# Side-chain changes in a minibinder against a DUF6586 protein

The target was a DUF6586 family protein from Thalassolituus, possibly a single domain of it. The site combined helical surfaces with loops, including a long, proline-rich stretch. The binder was a three-helix miniprotein of 75 residues.

Target sequence: MPPWLGQTNHKLYQARLVLDKARQCSDDAVLQDALETSALYLTHDAYISYLNELYELAGGSSMVSSLDEAMEQTRLIIGEMRELDSVRRDSFGWLATLLRQVEECRRPQQSKPRATEPAPAKLIALAAVSDNTERGEEIAGWRQSLSDLIDRQRENRQES

Starting binder: SLSSLSRARRKAILRILFQAYRRGNLKRLQVALMRELLENPGDEEVDDEEYREQREEARRIVEAYEAHRRRQAAQ

Folding the sequences together gives this model.
Amino acid sequence: MPPWLGQTNHKLYQARLVLDKARQCSDDAVLQDALETSALYLTHDAYISYLNELYELAGGSSMVSSLDEAMEQTRLIIGEMRELDSVRRDSFGWLATLLRQVEECRRPQQSKPRATEPAPAKLIALAAVSDNTERGEEIAGWRQSLSDLIDRQRENRQES
Amino acid sequence: SLSSLSRARRKAILRILFQAYRRGNLKRLQVALMRELLENPGDEEVDDEEYREQREEARRIVEAYEAHRRRQAAQ
Repeated sequence: MPPWLGQTNHKLYQARLVLDKARQCSDDAVLQDALETSALYLTHDAYISYLNELYELAGGSSMVSSLDEAMEQTRLIIGEMRELDSVRRDSFGWLATLLRQVEECRRPQQSKPRATEPAPAKLIALAAVSDNTERGEEIAGWRQSLSDLIDRQRENRQES
Repeated sequence: SLSSLSRARRKAILRILFQAYRRGNLKRLQVALMRELLENPGDEEVDDEEYREQREEARRIVEAYEAHRRRQAAQ
């Protein structure tokens, strides 16, 4: 079984490479979307891999696939897991948003909601403004936040 | 004005906003729109469970956004 630390680092690196390529594909929206989605899943894989790093530190011996599972499978929830849970509790924070995006991508693509009556064009435009071309940079931000949290938690374990 | 919107139009706008939330793209002005819809619910229908559930969800999202902004201001 490969070391979880190495896999975490590898997945974060792969996500960065894919995001770099996505930036170069502004003239191919289908390919850019595929690369951005791939980077999202790679970032999530790094998060799951890191949960398994923490689970091993807490004495775990089997794979876990979520923070809830890691915390349920151990009697002593280590401080790193508590911090991840606290960060996740902010529904507009980077971790909650990352996890929600992964779940959204697993669902079959839904059509735009049908309106029984058309809404005024101004309100539809305002409601839809967040469908934008900055998706890749948002994923890059979530990846960077995850990397920073991991680095800090690893450093804290080594320094005191 | 929002007071002239039918319930069907309000529900359609909320569905668009919920999609933005799920995709991680809900912005400040969209949250403000969501709050305005909550403050002006229009002609409520007693048996419209979907609309009731939508308003409850919208309330949770607005409250979470405000908590997020307070957390940022404290940092």

All structures and effects on binding were computed, not measured. Each step modified the reference, meaning the best design up to that point. Residues numbered up to 75 below belong to the binder, and higher numbers to the target.

## 1. I16L and L29D

The predicted outcome of I16L with L29D was improved engagement of the target. In helix 1, I16 had packed against target A127 and A128, and leucine kept the A127 contact. In helix 2, L29 had rested on target L126, which aspartate only grazed, while binder Q30 gained contact with it.

Leucine generally suits a helix better than isoleucine, but neither change was tested alone, so neither could be credited. The double mutant became the reference.

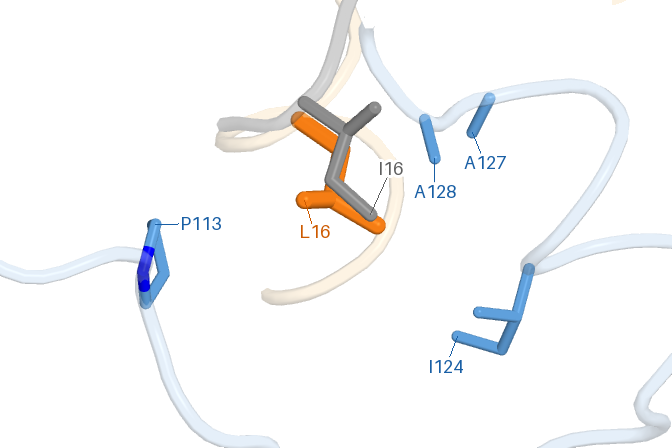
I16L near target P113, I124, A127 and A128, with the old side chain in gray, the new one in orange and target residues in blue. The close-ups each come from a single predicted structure, whose polar contacts are dashed; the discussion ignores those that don't recur across predictions.

## 2. L16E

The L16E mutant was expected to bind far less avidly than the reference. Glutamate still lay against target A127, so the contact itself survived. The likely cost was placing a carboxylate on a nonpolar patch, where it would shed water without gaining a charged partner. L16 was kept.

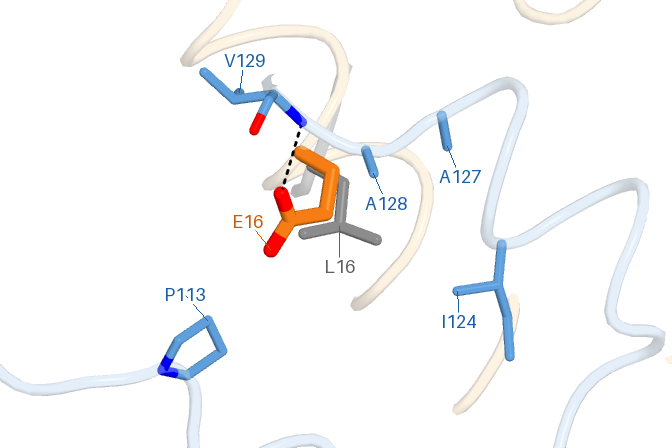
L16E beside target P113, I124 and A127 to V129.

## 3. Y65P

With Y65P in helix 3, predicted affinity fell sharply. The tyrosine had packed against F92, an aromatic residue in a target loop, and the variant could not be placed reliably on the target. Proline removed the ring and also disrupts helical hydrogen bonding, either of which could have been responsible. The change was discarded.

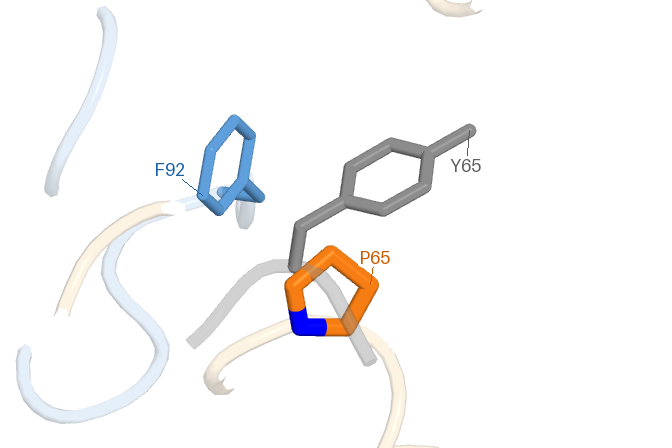
Y65P and target F92, with the variant overlaid on the reference pose.

## 4. R71P

R71P rendered the binder less sticky toward the target in the model. In helix 3, R71 had packed against target D90 and formed a salt bridge with it. Proline merely brushed target R89, the binder shifted, and its Y21 lost contact with target F92. Losing the charge pair probably mattered, perhaps along with distortion of the helix end. R71 stayed.

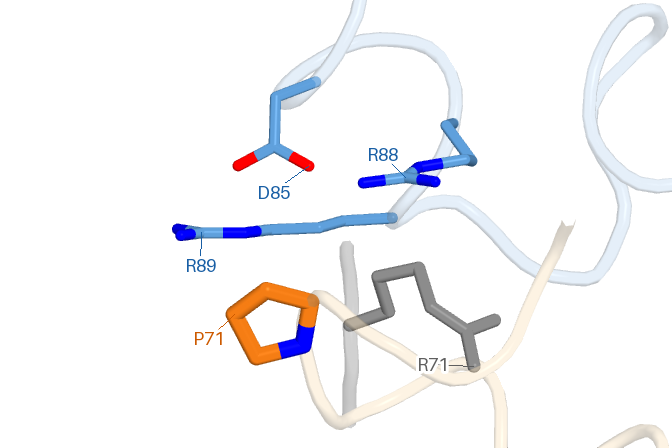
R71P near target D85, R88 and R89, with the old binder overlaid on the new pose.

## 5. Y21I

For Y21I, the computed outcome was a large loss of engagement. Y21, in helix 1, had packed against target F92 and R100, hydrogen bonding to R100 through both its side chain and its backbone. With isoleucine, no dependable binding arrangement emerged. A short, β-branched side chain presumably could not span both partners. The reference was unchanged.

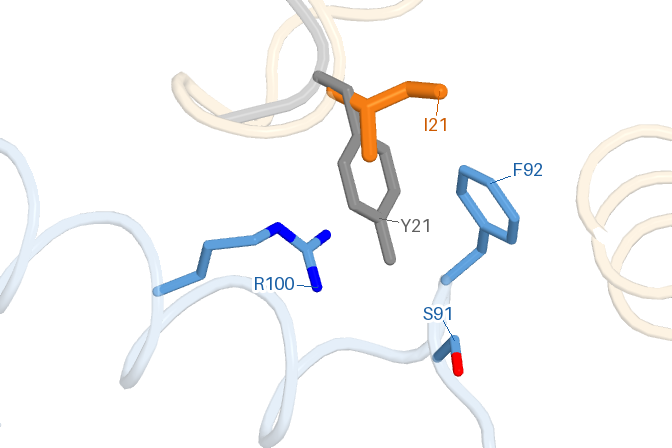
Y21I among target S91, F92 and R100.

## 6. G42V

The G42V mutant was predicted to bind about as well as the reference. Neither glycine nor valine at this loop position made lasting contact with the target, which plausibly explained the indifference. The change was not carried forward.

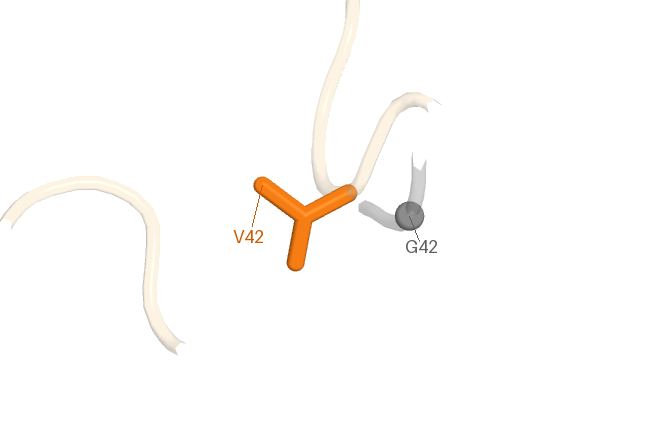
G42V, with no target residue near enough to be drawn.

## 7. Y65T

When the binder was modified through Y65T, its modelled affinity dropped steeply. The tyrosine's packing against target F92 gave way to an uncertain pose. Threonine is less disruptive to a helix than proline, so the shared result pointed toward the missing ring, although threonine is also a poor helix former. Y65 was retained.

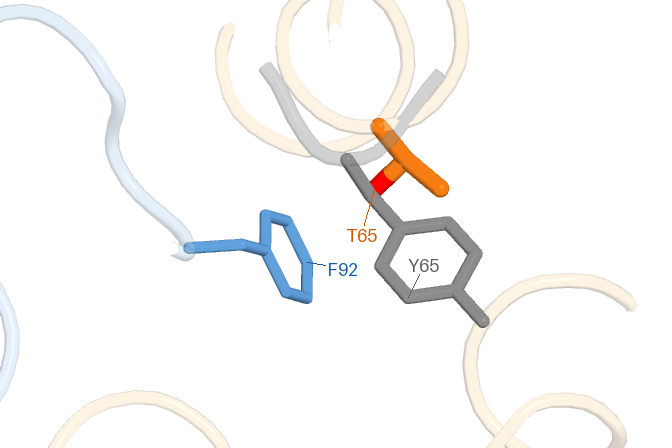
Y65T next to target F92.

## 8. A64H

A64H made the modelled binder much less sticky. A64, in helix 3, had packed directly against target F92, and the histidine variant had no trustworthy pose. A methyl group apparently fitted a space where a larger, more polar imidazole did not. Alanine stayed.

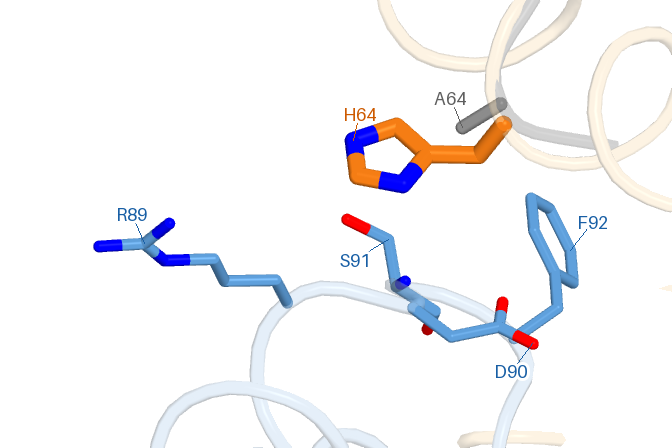
A64H near target R89 to F92, with the variant overlaid on the reference pose.

## 9. H68I

The predicted result of H68I was a large loss in target engagement. H68, one helical turn beyond A64, had hydrogen bonded to target D90 while packing against both D90 and F92. The isoleucine variant could not be positioned with confidence. Histidine seemed to suit this mixed surface by offering a polar group to the acid and a flat ring to the phenylalanine. It was kept.

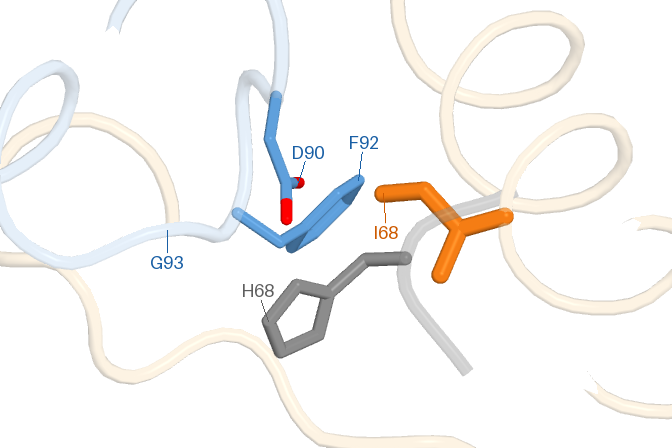
H68I beside target D90, F92 and G93.

## 10. Y21L

The Y21L mutant was expected to bind less avidly than the reference. Leucine preserved the packing against target F92 and R100 and the backbone hydrogen bond to R100, but lost the side-chain hydrogen bond. New contacts from binder G24 and N25 did not make up the difference.

The loss was milder than with isoleucine, suggesting that shape mattered here as well as the tyrosine's ring and hydroxyl. Y21 remained.

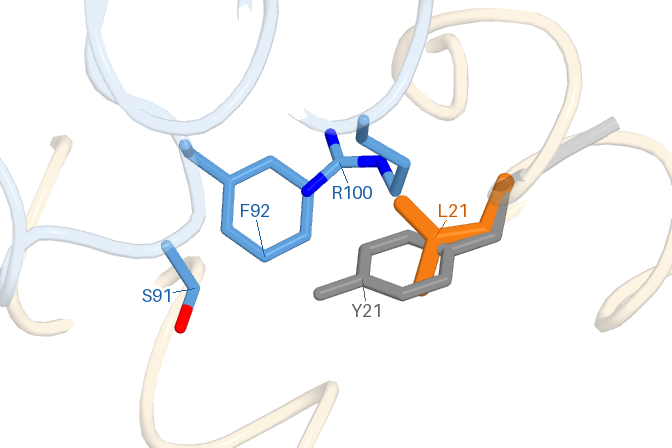
Y21L among target S91, F92 and R100.

## 11. Y65V

With Y65V, computed affinity fell a long way. No reliable pose replaced the one in which tyrosine had met target F92, so a small hydrophobic residue served no better than threonine. Proline, threonine and valine all lack an aromatic ring and all favor helices poorly, which left the two explanations unseparated. The change was dropped.

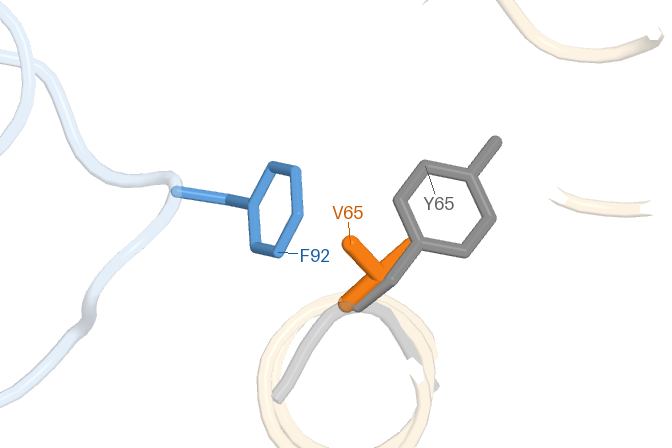
Y65V and target F92, with the variant overlaid on the reference pose.

## 12. L5D and R71K

Together, L5D and R71K left the binder less sticky in the prediction. L5, in the N-terminal loop, had packed against target P120 and L123, whereas aspartate made no stable contact. Lysine kept the positive charge at position 71 but scarcely reached target D90, and the salt bridge disappeared.

The pose shifted, and binder L2 also lost target L123. Either change could have caused the decline, and neither was kept.

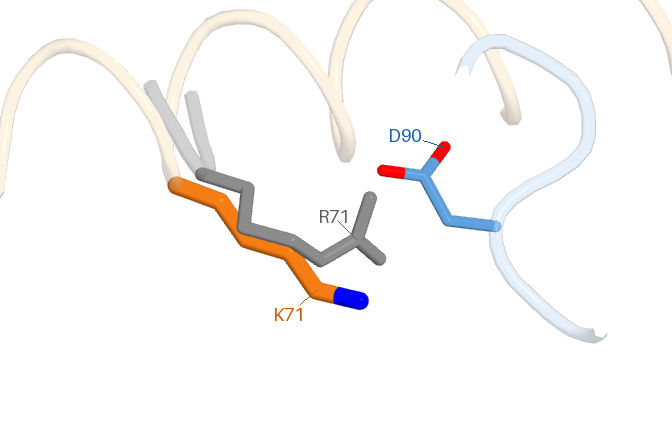
R71K near target D90.

## 13. R71Y

The modelled outcome of R71Y was weaker engagement. Tyrosine made no persistent target contact where arginine had paired with target D90. Every variant at this position had lost that salt bridge and fared worse, consistent with a need for arginine's charge and reach. R71 was retained.

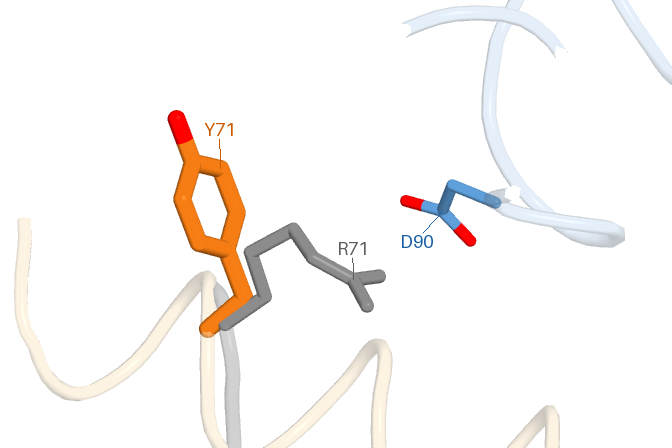
R71Y near target D90.

## 14. R9Q

The R9Q mutant was predicted to bind more avidly than the reference. In helix 1, R9 had packed along target E117, P118 and A119 and hydrogen bonded to the P118 backbone. Glutamine kept that bond and the packing against E117 and A119.

The contacts did not explain the gain, though a shorter, neutral donor may have been easier to hold against the loop. This variant became the reference.

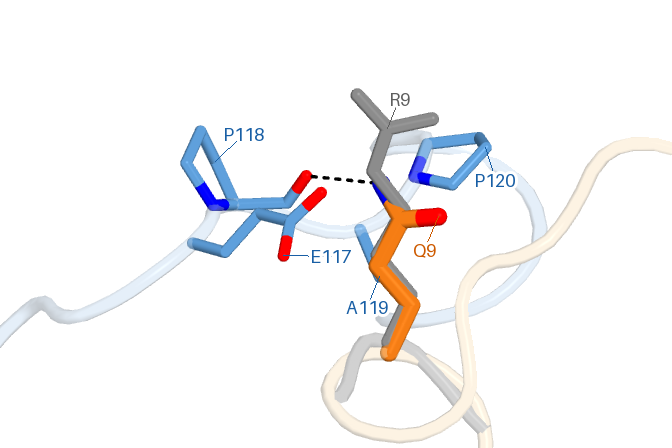
Close-up of R9Q along target E117 to P120.

## 15. A12Q

Once A12Q was introduced, predicted affinity rose. A12, in helix 1, had made no lasting target contact. Glutamine hydrogen bonded to the backbone of target P113 and A119 and packed against P113 and A115. Nearby, binder Q9 gained a bond to the target E117 backbone, and binder I13 gained contact with target I124 and A127.

An amide can both donate and accept hydrogen bonds, which likely suited the exposed backbone of this proline-rich loop. The variant became the reference.

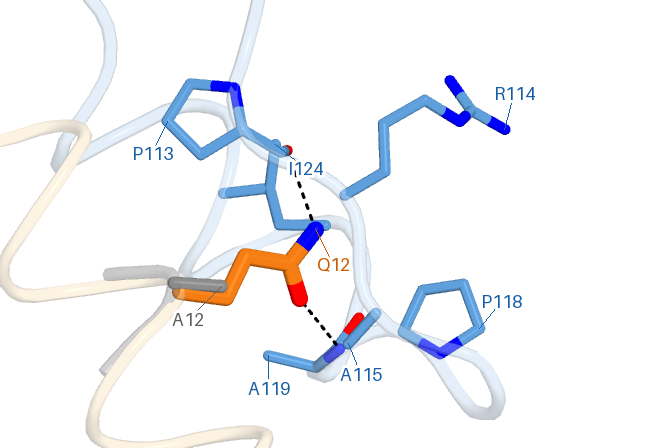
A12Q among target P113, R114, A115, P118, A119 and I124.

## 16. Q12R

Q12R rendered the binder less sticky, according to the model. Arginine packed against target A115 and I124 but lost glutamine's backbone hydrogen bonds to P113 and A119. Binder Q9 also lost its bond to the target E117 backbone. With alanine apparently too short and arginine unable to reproduce the bonding, the position seemed to favor a mid-length amide. Q12 was kept.

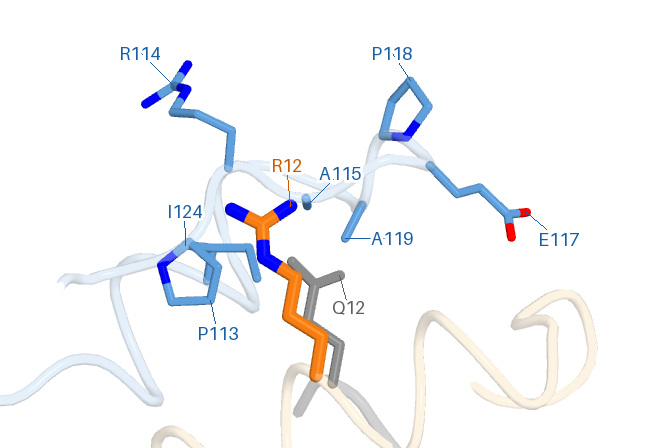
Q12R near target P113 to A115, E117 to A119 and I124.

## 17. I13Y and A64G

The computed outcome of I13Y with A64G was a loss of engagement. I13, in helix 1, had nestled among target A119, L123, I124 and A127, of which tyrosine kept only L123. Glycine at position 64 gave up alanine's packing and only skimmed target S91 and F92, and the pose moved.

The ring may have been too bulky for its site and glycine too small or flexible, but their effects could not be separated. Both were discarded.

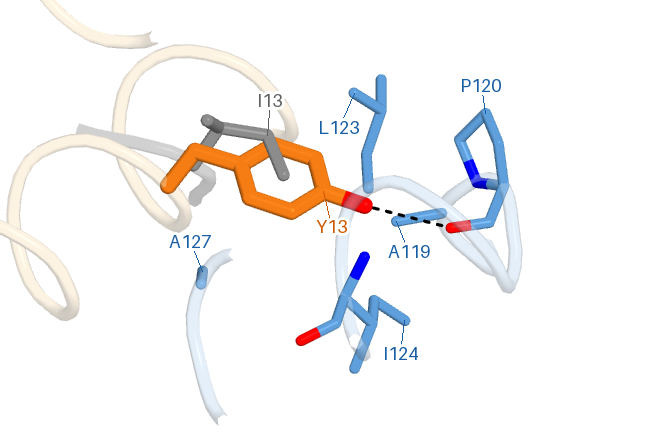
I13Y among target A119, P120, L123, I124 and A127.

## 18. Q30A

The Q30A mutant was expected to bind less avidly than the reference. In helix 2, Q30 had hydrogen bonded to the backbone of target L126, A127 and A128 and packed against L126. Alanine made only glancing contact with target S130. The amide had probably satisfied backbone groups exposed at the end of the target helix, which a methyl cannot do. Q30 stayed.

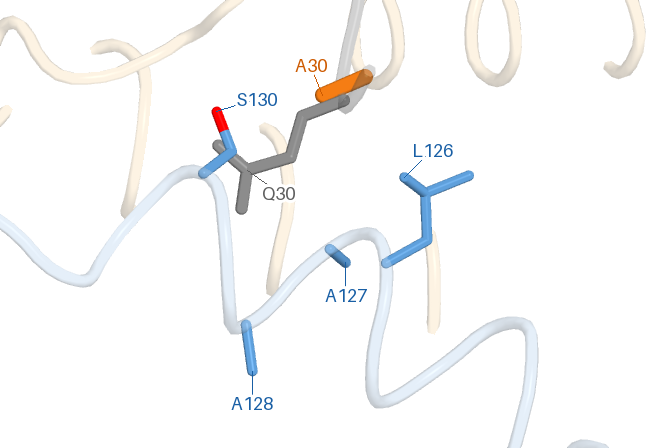
Q30A beside target L126, A127, A128 and S130.

## 19. L33Y

With L33Y, modelled affinity fell sharply. Both leucine and tyrosine at this helix 2 position packed against target L126, so the local contact did not explain the size of the loss. Farther away, binder Q9 and Q12 lost backbone hydrogen bonds to target E117 and P113, respectively. The larger ring may have disturbed the overall fit. L33 was retained.

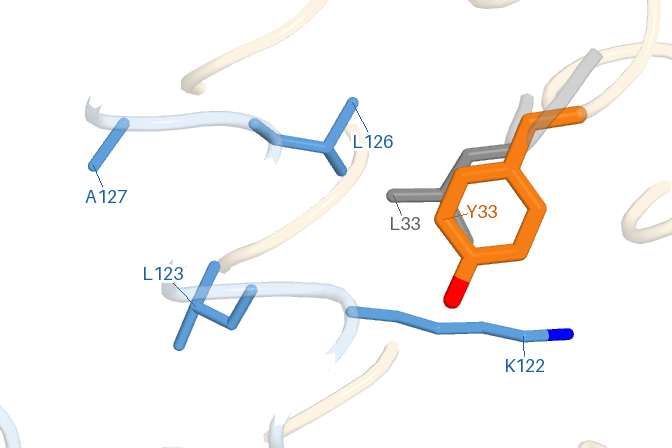
L33Y near target K122, L123, L126 and A127.

## The best design and what the target favors

The best design came from step 15 and carried R9Q, A12Q, I16L and L29D. It was predicted to bind far better than the starting binder, with a confidently modelled interface.

Final binder: SLSSLSRAQRKQILRLLFQAYRRGNLKRDQVALMRELLENPGDEEVDDEEYREQREEARRIVEAYEAHRRRQAAQ

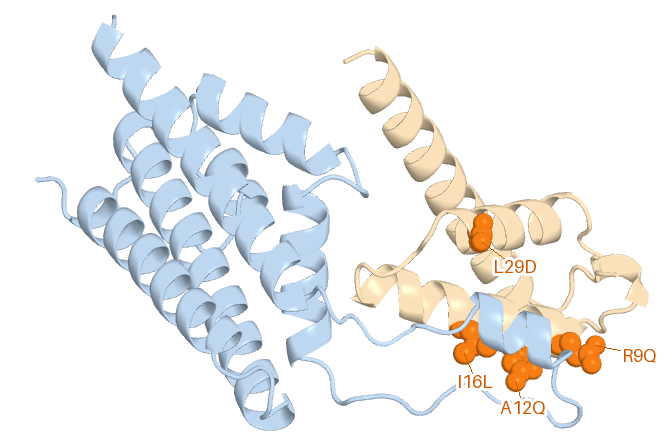
The whole final complex, with the target in pale blue, the binder in pale orange and side chains that differ from the start as orange spheres.

The predictions favored a close fit around target F92, supplied by binder Y21, L26, I61, A64, Y65 and H68. Tyrosine was preferred at positions 21 and 65, and alanine at 64. Polar partners flanked this cluster, with Y21 bonding to target R100, and H68 and R71 engaging target D90.

On the nonpolar surface from target P120 to A128, the predictions favored aliphatic side chains at binder positions 13, 16 and 33, and probably 5. Where the target exposed its backbone, they favored glutamine: Q9 and Q12 along the proline-rich loop, and Q30 at the helix end.

The predictions argued against a carboxylate at position 16, added bulk at 33 or 64, proline in helix 3, β-branched replacements for the rings at 21, 65 and 68, and giving up the arginine that paired with target D90.